# Reading a nanobody interface: edits against a PilT domain protein

The target is a PilT domain protein from Bacillota, and the sequence used here may cover just one of its domains.

Target sequence: MKILIDTNIILDVLLNRRPFVEKSARLFELAEKEKLEAFITSNSVTDIVYILRKAYRMEEIRNYLLIMFGFIKILNVAANDVVSALKMDVKDFEDAIIMQCAKQNGMDIIVSRNKKDFAGSPVKCLTVDEWYNEYCSNY

The binder is a nanobody (VHH) of 117 residues, starting from: QVQLVESGGGLVQAGDSLRLSCAASGRTVSIIAMGWFRQAPGKERERVASISSSGLLTDYADSVKGRFTISRDNAKRTLYLQMNTLKPEDTAVYYCAALFLSGWRYWGQGTQVTVSS

The site on the target is mostly helical. One stretch runs from Val13 to Glu29 and includes the loop residues Asn16 and Arg18. Another runs from Lys54 to Phe71, with Tyr56 in a loop. Both chains are numbered sequentially, so nanobody positions follow no antibody numbering scheme.

All structures and binding changes here come from computational predictions, and none is measured. Each candidate is compared with the parent sequence, meaning the best design up to that point.

## 1. L99V/S102W

In the binder's CDR3, Leu99 rests against target Asn16 and Val21, and Ser102 against target Glu29. Which bin does L99V/S102W belong in: stronger binder, weaker binder, or no change?

Prediction: Weaker binder. No reliable pose emerges, so the loss cannot be traced to either the shorter valine or the bulky tryptophan. The parent sequence stays.

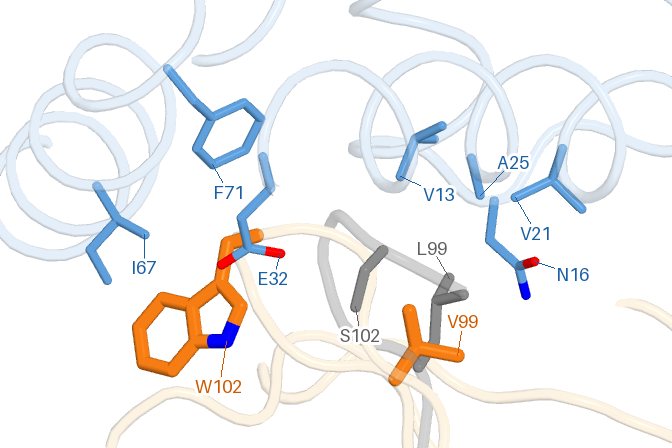
L99V/S102W laid onto the parent's pose near target Asn16, Val21 and Ala25, with old side chains gray, new ones orange and target residues blue. Dashes in these pictures mark polar contacts in a single prediction; some don't hold up in repeat predictions, and the text doesn't count them.

## 2. L99M

This edit trades the binder's Leu99, beside target Asn16 and Val21, for a flexible, unbranched side chain. Would the nanobody be expected to bind better or worse after L99M?

Prediction: Worse, apparently. Methionine's placement is uncertain, though leucine's branched shape may fit this surface more closely. The edit is dropped.

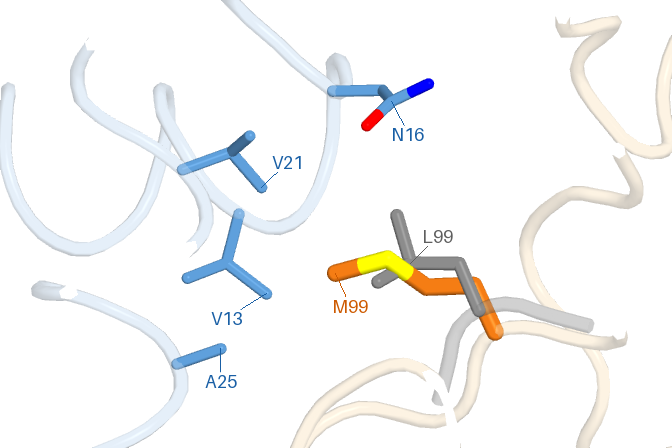
L99M with target Val13, Asn16, Val21 and Ala25.

## 3. V29N/I32L

In CDR1, Val29 makes a backbone hydrogen bond to target Asn63, and Ile32 lies against target Leu14 and Tyr64. Relative to the parent sequence, is V29N/I32L modelled as a tighter or a looser binder?

Prediction: Neither; affinity roughly matches the parent's. A backbone bond need not depend on the side chain, and leucine resembles isoleucine, but the pose is too uncertain to confirm this reading. Neither edit is kept.

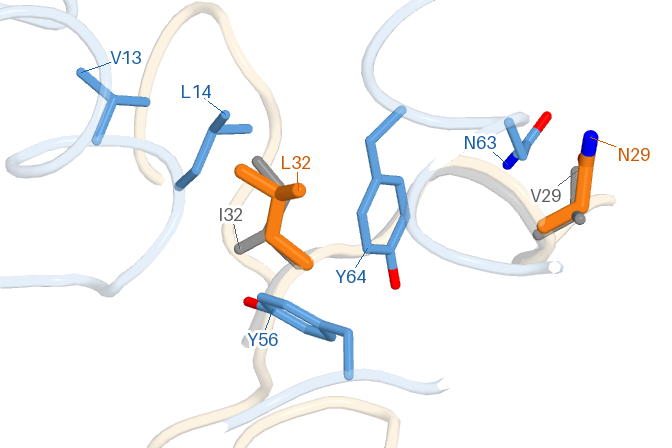
V29N/I32L with target Leu14, Asn63 and Tyr64.

## 4. I31L

Ile31 of CDR1 hydrogen-bonds through its backbone to target Tyr64. In which direction does I31L shift the predicted affinity?

Prediction: Downward; affinity likely drops. The candidate has no dependable pose, and the old contact does not explain the result, since leucine offers the same backbone. Ile31 stays.

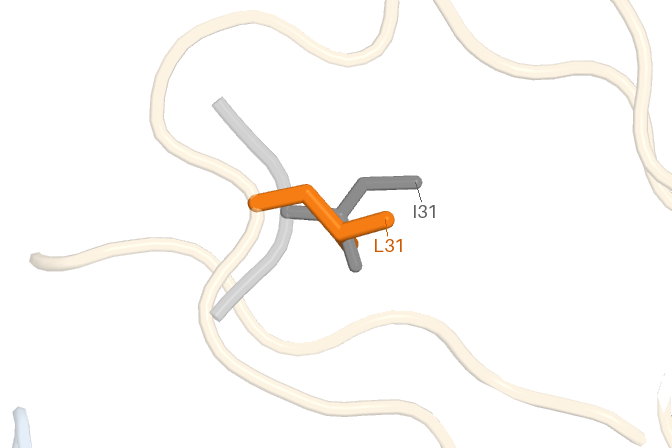
I31L laid onto the parent's pose, with no target residue near enough to be drawn.

## 5. I31V/L99V

Two binder residues shrink here: Ile31, whose backbone bonds to target Tyr64, and Leu99, which touches target Asn16 and Val21. Does I31V/L99V compromise recognition of the target?

Prediction: Yes, recognition is compromised. Lost hydrophobic packing is a plausible cause, but the new contacts are unresolved and either edit could be responsible. Both are set aside.

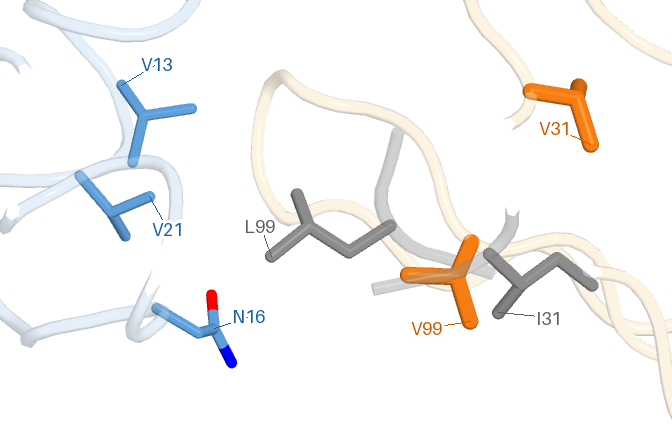
I31V/L99V with target Val13, Asn16 and Val21.

## 6. L57V/D59E

In CDR2, Leu57 contacts target Leu15 and Ala55, while Asp59 lies against target Arg18 and forms a salt bridge with it. Does L57V/D59E sort as a stronger binder, a weaker binder, or no change?

Prediction: Weaker binder. The pair preserves hydrophobicity and charge, so side-chain reach may matter, although there is no trustworthy pose to check. The parent sequence stands.

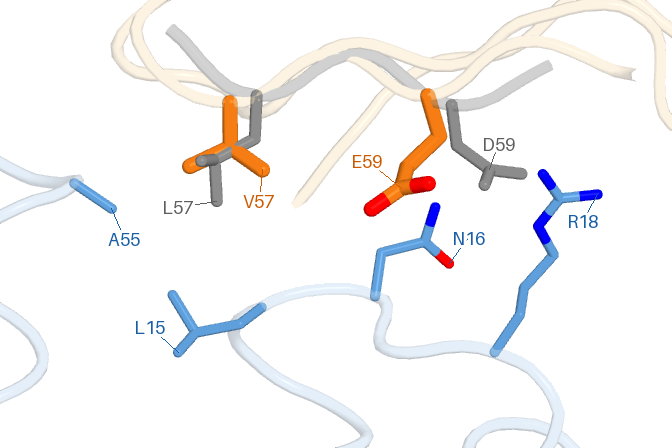
L57V/D59E with target Leu15, Arg18 and Ala55.

## 7. A33W

Ala33 of CDR1 only grazes target Asn16. Would binding be modelled as better or worse after A33W?

Prediction: Better, by a large margin. Trp33 packs against target Leu15 and Asn16, and hydrogen-bonds to target Tyr56 and the backbone of Leu14. Its ring probably fills space that alanine leaves empty, linking both stretches of the site.

Elsewhere, binder Ser53 gains a hydrogen bond to target Glu60. The binder gives up Arg47's bond to target Asn16, along with the packing of Leu57 on target Leu15 and of Asp59 on target Arg18. A33W enters the parent sequence.

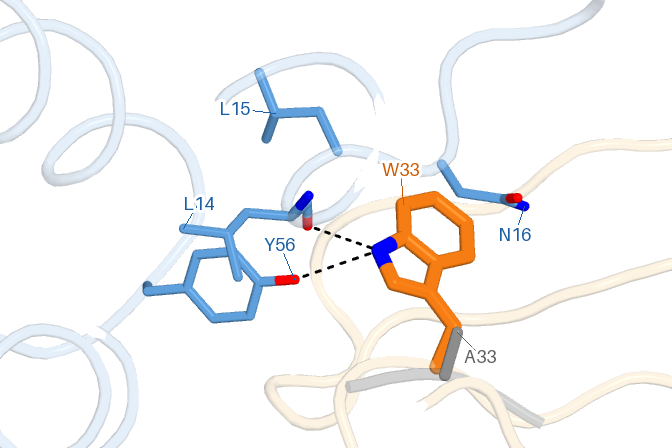
A33W with target Leu14, Leu15, Asn16 and Tyr56.

## 8. L57I

Leu57 of CDR2 now leans on target Ala55 alone. Compared with the new parent sequence, is L57I expected to be tighter or looser?

Prediction: Neither; affinity is about the same. Isoleucine keeps the contact with Ala55, which suggests that either branching pattern serves here. The edit is not carried forward.

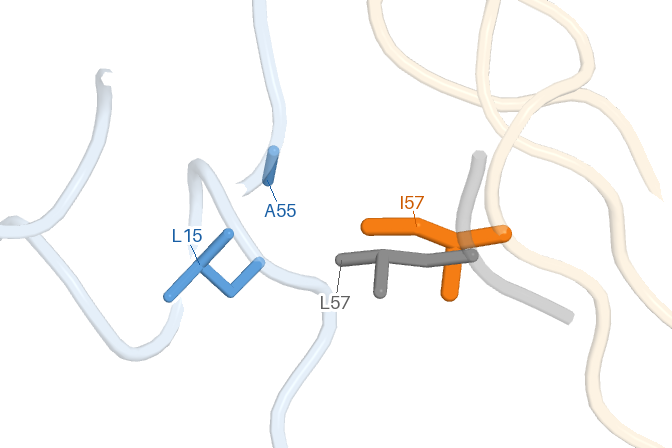
L57I with target Leu15 and Ala55.

## 9. W33T/L101V

Binder Trp33 engages target Leu14, Leu15, Asn16 and Tyr56. In CDR3, Leu101 sits on a hydrophobic patch formed by target Leu14, Ile67, Met68 and Phe71. Which way does W33T/L101V move the computed affinity?

Prediction: Downward; affinity likely drops sharply. No pose can be assigned with confidence. Shrinking two well-packed side chains probably leaves gaps, though the share of each is unknown. Both edits are discarded.

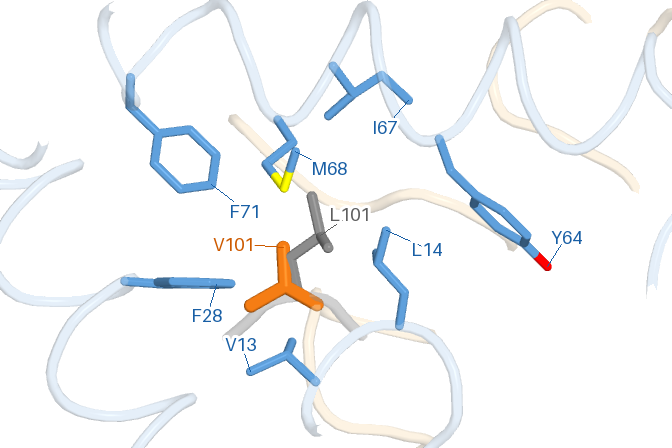
L101V with target Leu14, Ile67, Met68 and Phe71.

## 10. L99V/S102R

Binder Leu99 still touches target Asn16 and Val21, and binder Ser102 adjoins target Glu29. Does L99V/S102R impair recognition?

Prediction: Yes, severely. Arginine could in principle pair with Glu29, but no reliable structure supports such a bridge. Every candidate carrying L99V so far fares worse, which casts suspicion on valine without isolating it. The parent sequence is unchanged.

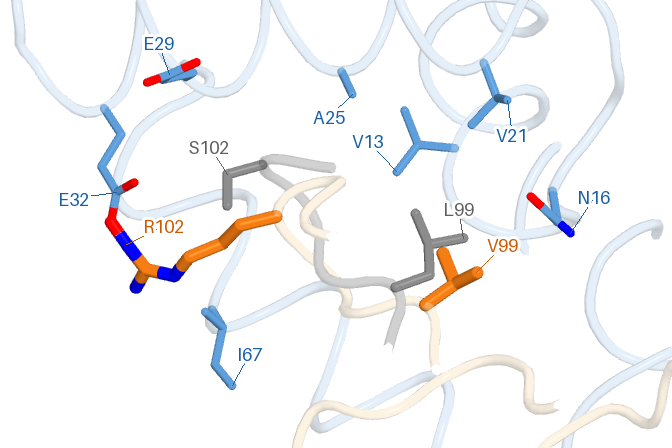
L99V/S102R with target Asn16, Val21, Glu29 and Glu32.

## 11. L99F

An aromatic ring now replaces binder Leu99, next to target Asn16 and Val21. Where does L99F fall: stronger binder, weaker binder, or no change?

Prediction: Weaker binder. Phe99 keeps target Val21 but exchanges Asn16 for Val13. Binder Ser50 loses its hydrogen bond to target Asn16, binder Arg105 switches its salt bridge from target Glu29 to Glu32, and binder Leu101 picks up target Phe28. The ring seems to shift its surroundings, again suggesting that leucine's shape suits this spot. Leu99 stays.

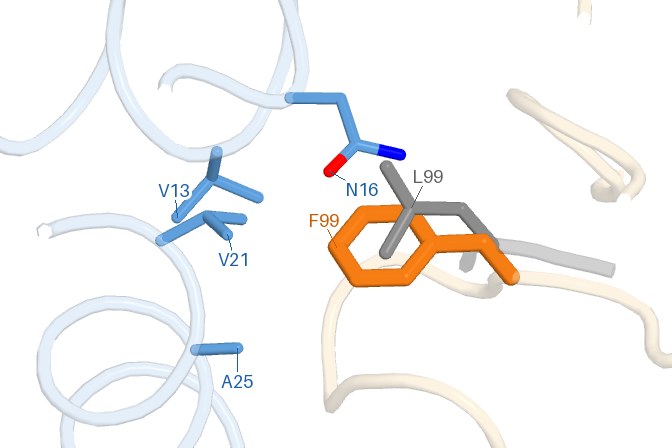
L99F with target Val13, Asn16 and Val21.

## 12. I32L/S50T

Ile32 of CDR1 contacts target Leu14 and Tyr64, and Ser50 of CDR2 hydrogen-bonds to target Asn16. Is I32L/S50T predicted to hold the target more tightly or more loosely than the parent sequence does?

Prediction: Neither; the two are about level. Leu32 and Thr50 keep those contacts, presumably because one remains aliphatic and the other retains a hydroxyl. Binder Leu101 adds packing on target Phe28 and binder Trp104 bonds to target Asn16, with no clear benefit. The edits are not adopted.

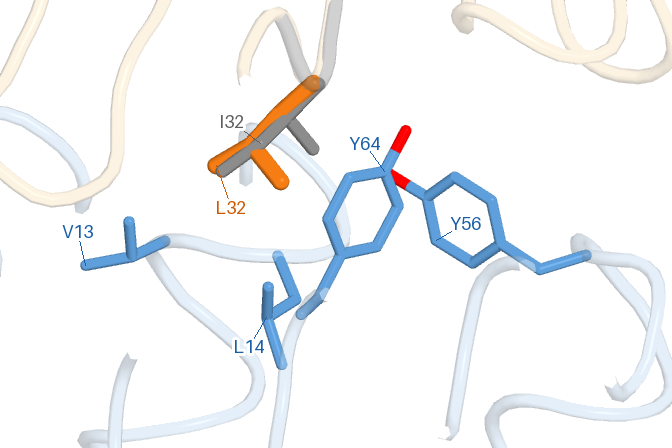
I32L with target Leu14, Tyr56 and Tyr64.

## 13. I32Y/L56M

Binder Ile32 nestles against target Leu14 and Tyr64, whereas Leu56 of CDR2 only brushes target Ala55. In which direction is I32Y/L56M expected to push affinity?

Prediction: Downward, and a long way. The pose is unresolved. Tyrosine may be too large or polar for a space that accepts isoleucine and leucine, but a cost from methionine cannot be excluded. Neither edit is kept.

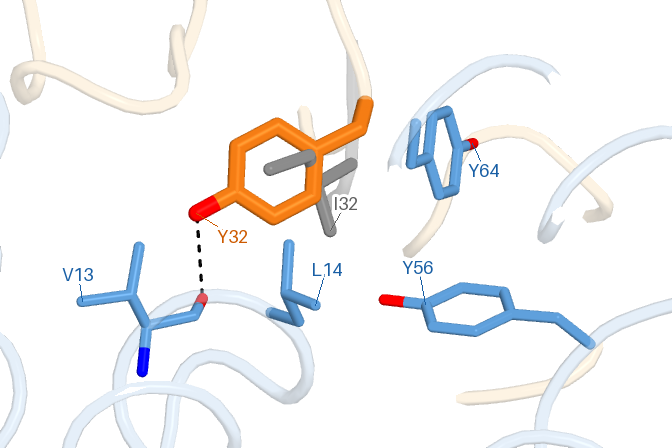
I32Y with target Val13, Leu14, Tyr56 and Tyr64.

## 14. S30P/S52N

Ser30 of CDR1 makes only faint contact with target Asn63, Tyr64 and Ile67, as does Ser52 of CDR2 with target Tyr56. Does S30P/S52N compromise recognition?

Prediction: No, recognition improves. Pro30 packs against target Tyr64 and Ile67, while Asn52 lies against target Tyr56 and hydrogen-bonds to the backbone of Ala55. Binder Trp104 gains packing and a hydrogen bond at target Asn16, plus a backbone bond to target Glu22. These gains apparently outweigh the lost bonds from binder Val29 to target Asn63 and from binder Ser50 to target Asn16. Both edits join the parent sequence, with their separate effects unknown.

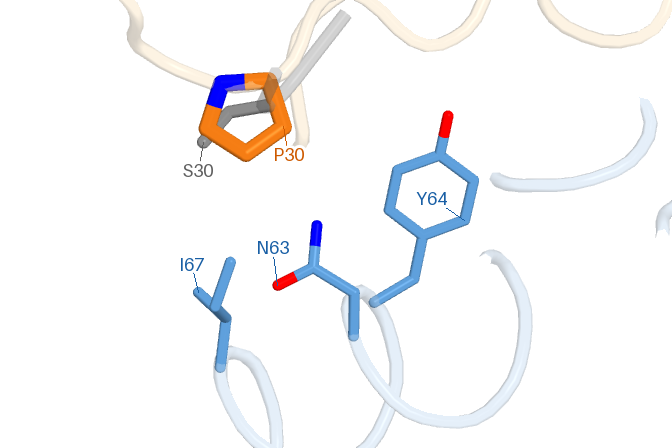
S30P with target Asn63, Tyr64 and Ile67.

## 15. N52Y

Binder Asn52 bonds to the backbone of target Ala55 and touches target Tyr56. Which bin fits N52Y: stronger binder, weaker binder, or no change?

Prediction: A much weaker binder. With no dependable pose, the reason is an inference: tyrosine probably crowds this spot and cannot reproduce the short amide's hydrogen bond. Asn52 stays.

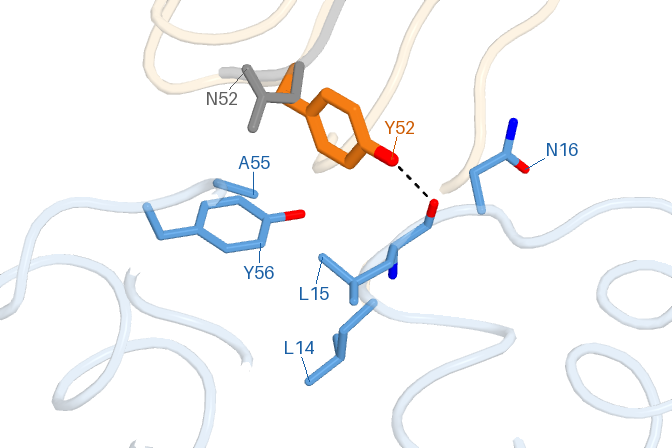
N52Y with target Leu15, Ala55 and Tyr56.

## 16. P30S/F100V

Binder Pro30 rests on target Tyr64 and Ile67, and Phe100 of CDR3 scarcely reaches target Val13. Should the nanobody bind better or worse after P30S/F100V?

Prediction: Better. The restored Ser30 only skims target Tyr64, and Val100 remains at the edge of target Val13, while binder Val29 regains its backbone bond to target Asn63. These contacts explain little. Serine may relax CDR1, or valine may help CDR3 settle. Both edits pass into the parent sequence.

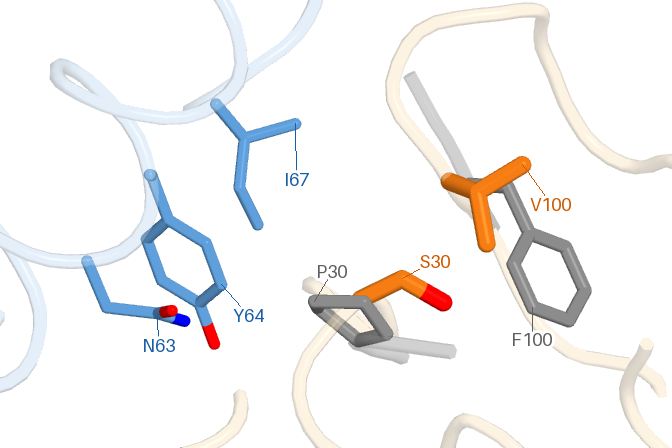
P30S/F100V with target Asn63, Tyr64 and Ile67.

## 17. W33Y/L56W

Binder Trp33 covers target Leu15 and Asn16 and bonds to target Tyr56 and the Leu14 backbone. Binder Leu56 now packs against target Ala55. Is W33Y/L56W modelled as tighter or looser than the parent sequence?

Prediction: Neither; affinity is similar. Tyr33 keeps the packing but replaces the old bonds with one to the backbone of target Leu15. Trp56 spreads over target Lys54, Ala55, Tyr56 and Arg57, while binder Ile32 loses touch with target Tyr56. Tyrosine may be an adequate substitute, or the broader contact of Trp56 may offset a loss. The parent sequence is retained.

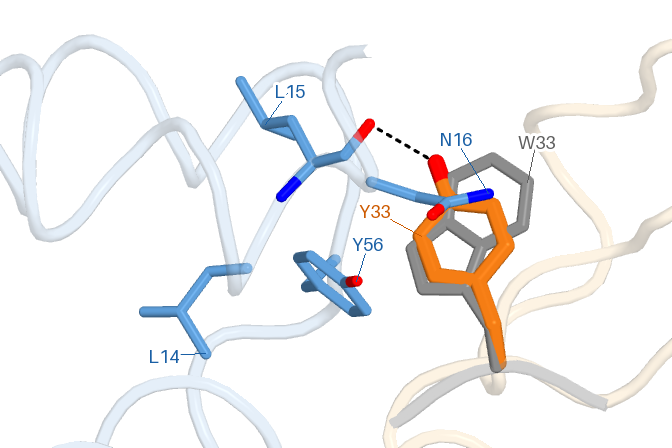
W33Y with target Leu14, Leu15, Asn16 and Tyr56.

## 18. N52L/L101F

Binder Asn52 contacts target Tyr56 and bonds to the Ala55 backbone, and binder Leu101 sits on target Ile67, Met68 and Phe71. Does N52L/L101F harm recognition?

Prediction: Yes, recognition suffers. Leu52 touches target Ala55 and Tyr56 without the hydrogen bond, while Phe101 extends its packing to target Leu14, Phe28 and Tyr64. Target Tyr56 loses its bond from binder Trp33 and its contact with binder Ile32. The extra hydrophobic contact apparently fails to repay the lost bonds, though neither edit is tested alone. Both are dropped.

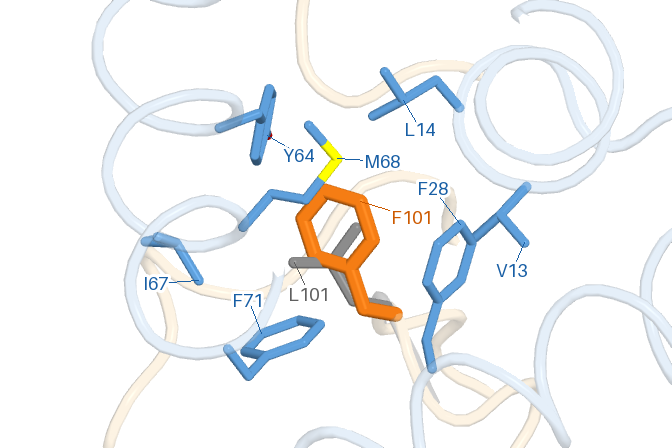
L101F with target Leu14, Phe28, Tyr64, Ile67, Met68 and Phe71.

## The resulting design

The best design overall is candidate 16, which differs from the start by A33W/S52N/F100V. It is predicted to bind far better than the start, and its interface is modelled with confidence.

Final sequence: QVQLVESGGGLVQAGDSLRLSCAASGRTVSIIWMGWFRQAPGKERERVASINSSGLLTDYADSVKGRFTISRDNAKRTLYLQMNTLKPEDTAVYYCAALVLSGWRYWGQGTQVTVSS

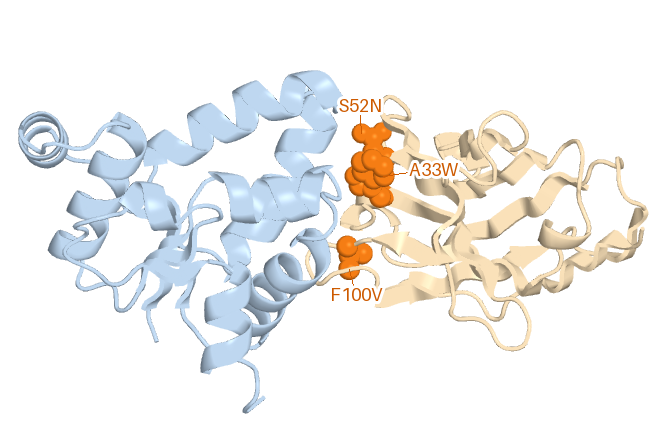
The whole final complex, with the target pale blue, the binder pale orange and the side chains of A33W/S52N/F100V as orange spheres.

## What this target wants from a binder

The predictions favor a large aromatic residue that can hydrogen-bond at binder position 33, against target Leu14, Leu15, Asn16 and Tyr56. Tryptophan gives the clearest gain, and tyrosine holds level in the company of L56W. Nearby, they favor a compact polar residue at position 52, where asparagine reaches the backbone of target Ala55.

Around this center, medium aliphatic side chains are preferred: Ile32 on target Leu14 and Tyr64, Leu99 on target Asn16 and Val21, and Leu101 on target Ile67, Met68 and Phe71. Binder position 57 accepts leucine or isoleucine. Polar contacts complete the modelled interface, with binder Asp59 and Arg105 forming salt bridges to target Arg18 and Glu29, binder Ser53 bonding to target Glu60 and Tyr64, and binder Trp104 to target Asn16.

The predictions argue against tyrosine at binder position 52, methionine or phenylalanine at 99, and leucine at 31. Paired edits also counsel caution with valine at 99, tyrosine at 32, and shrinking 33 and 101 together. Added bulk is favored where the interface appears to have room for it, and extra contacts alone do not ensure a better predicted binder.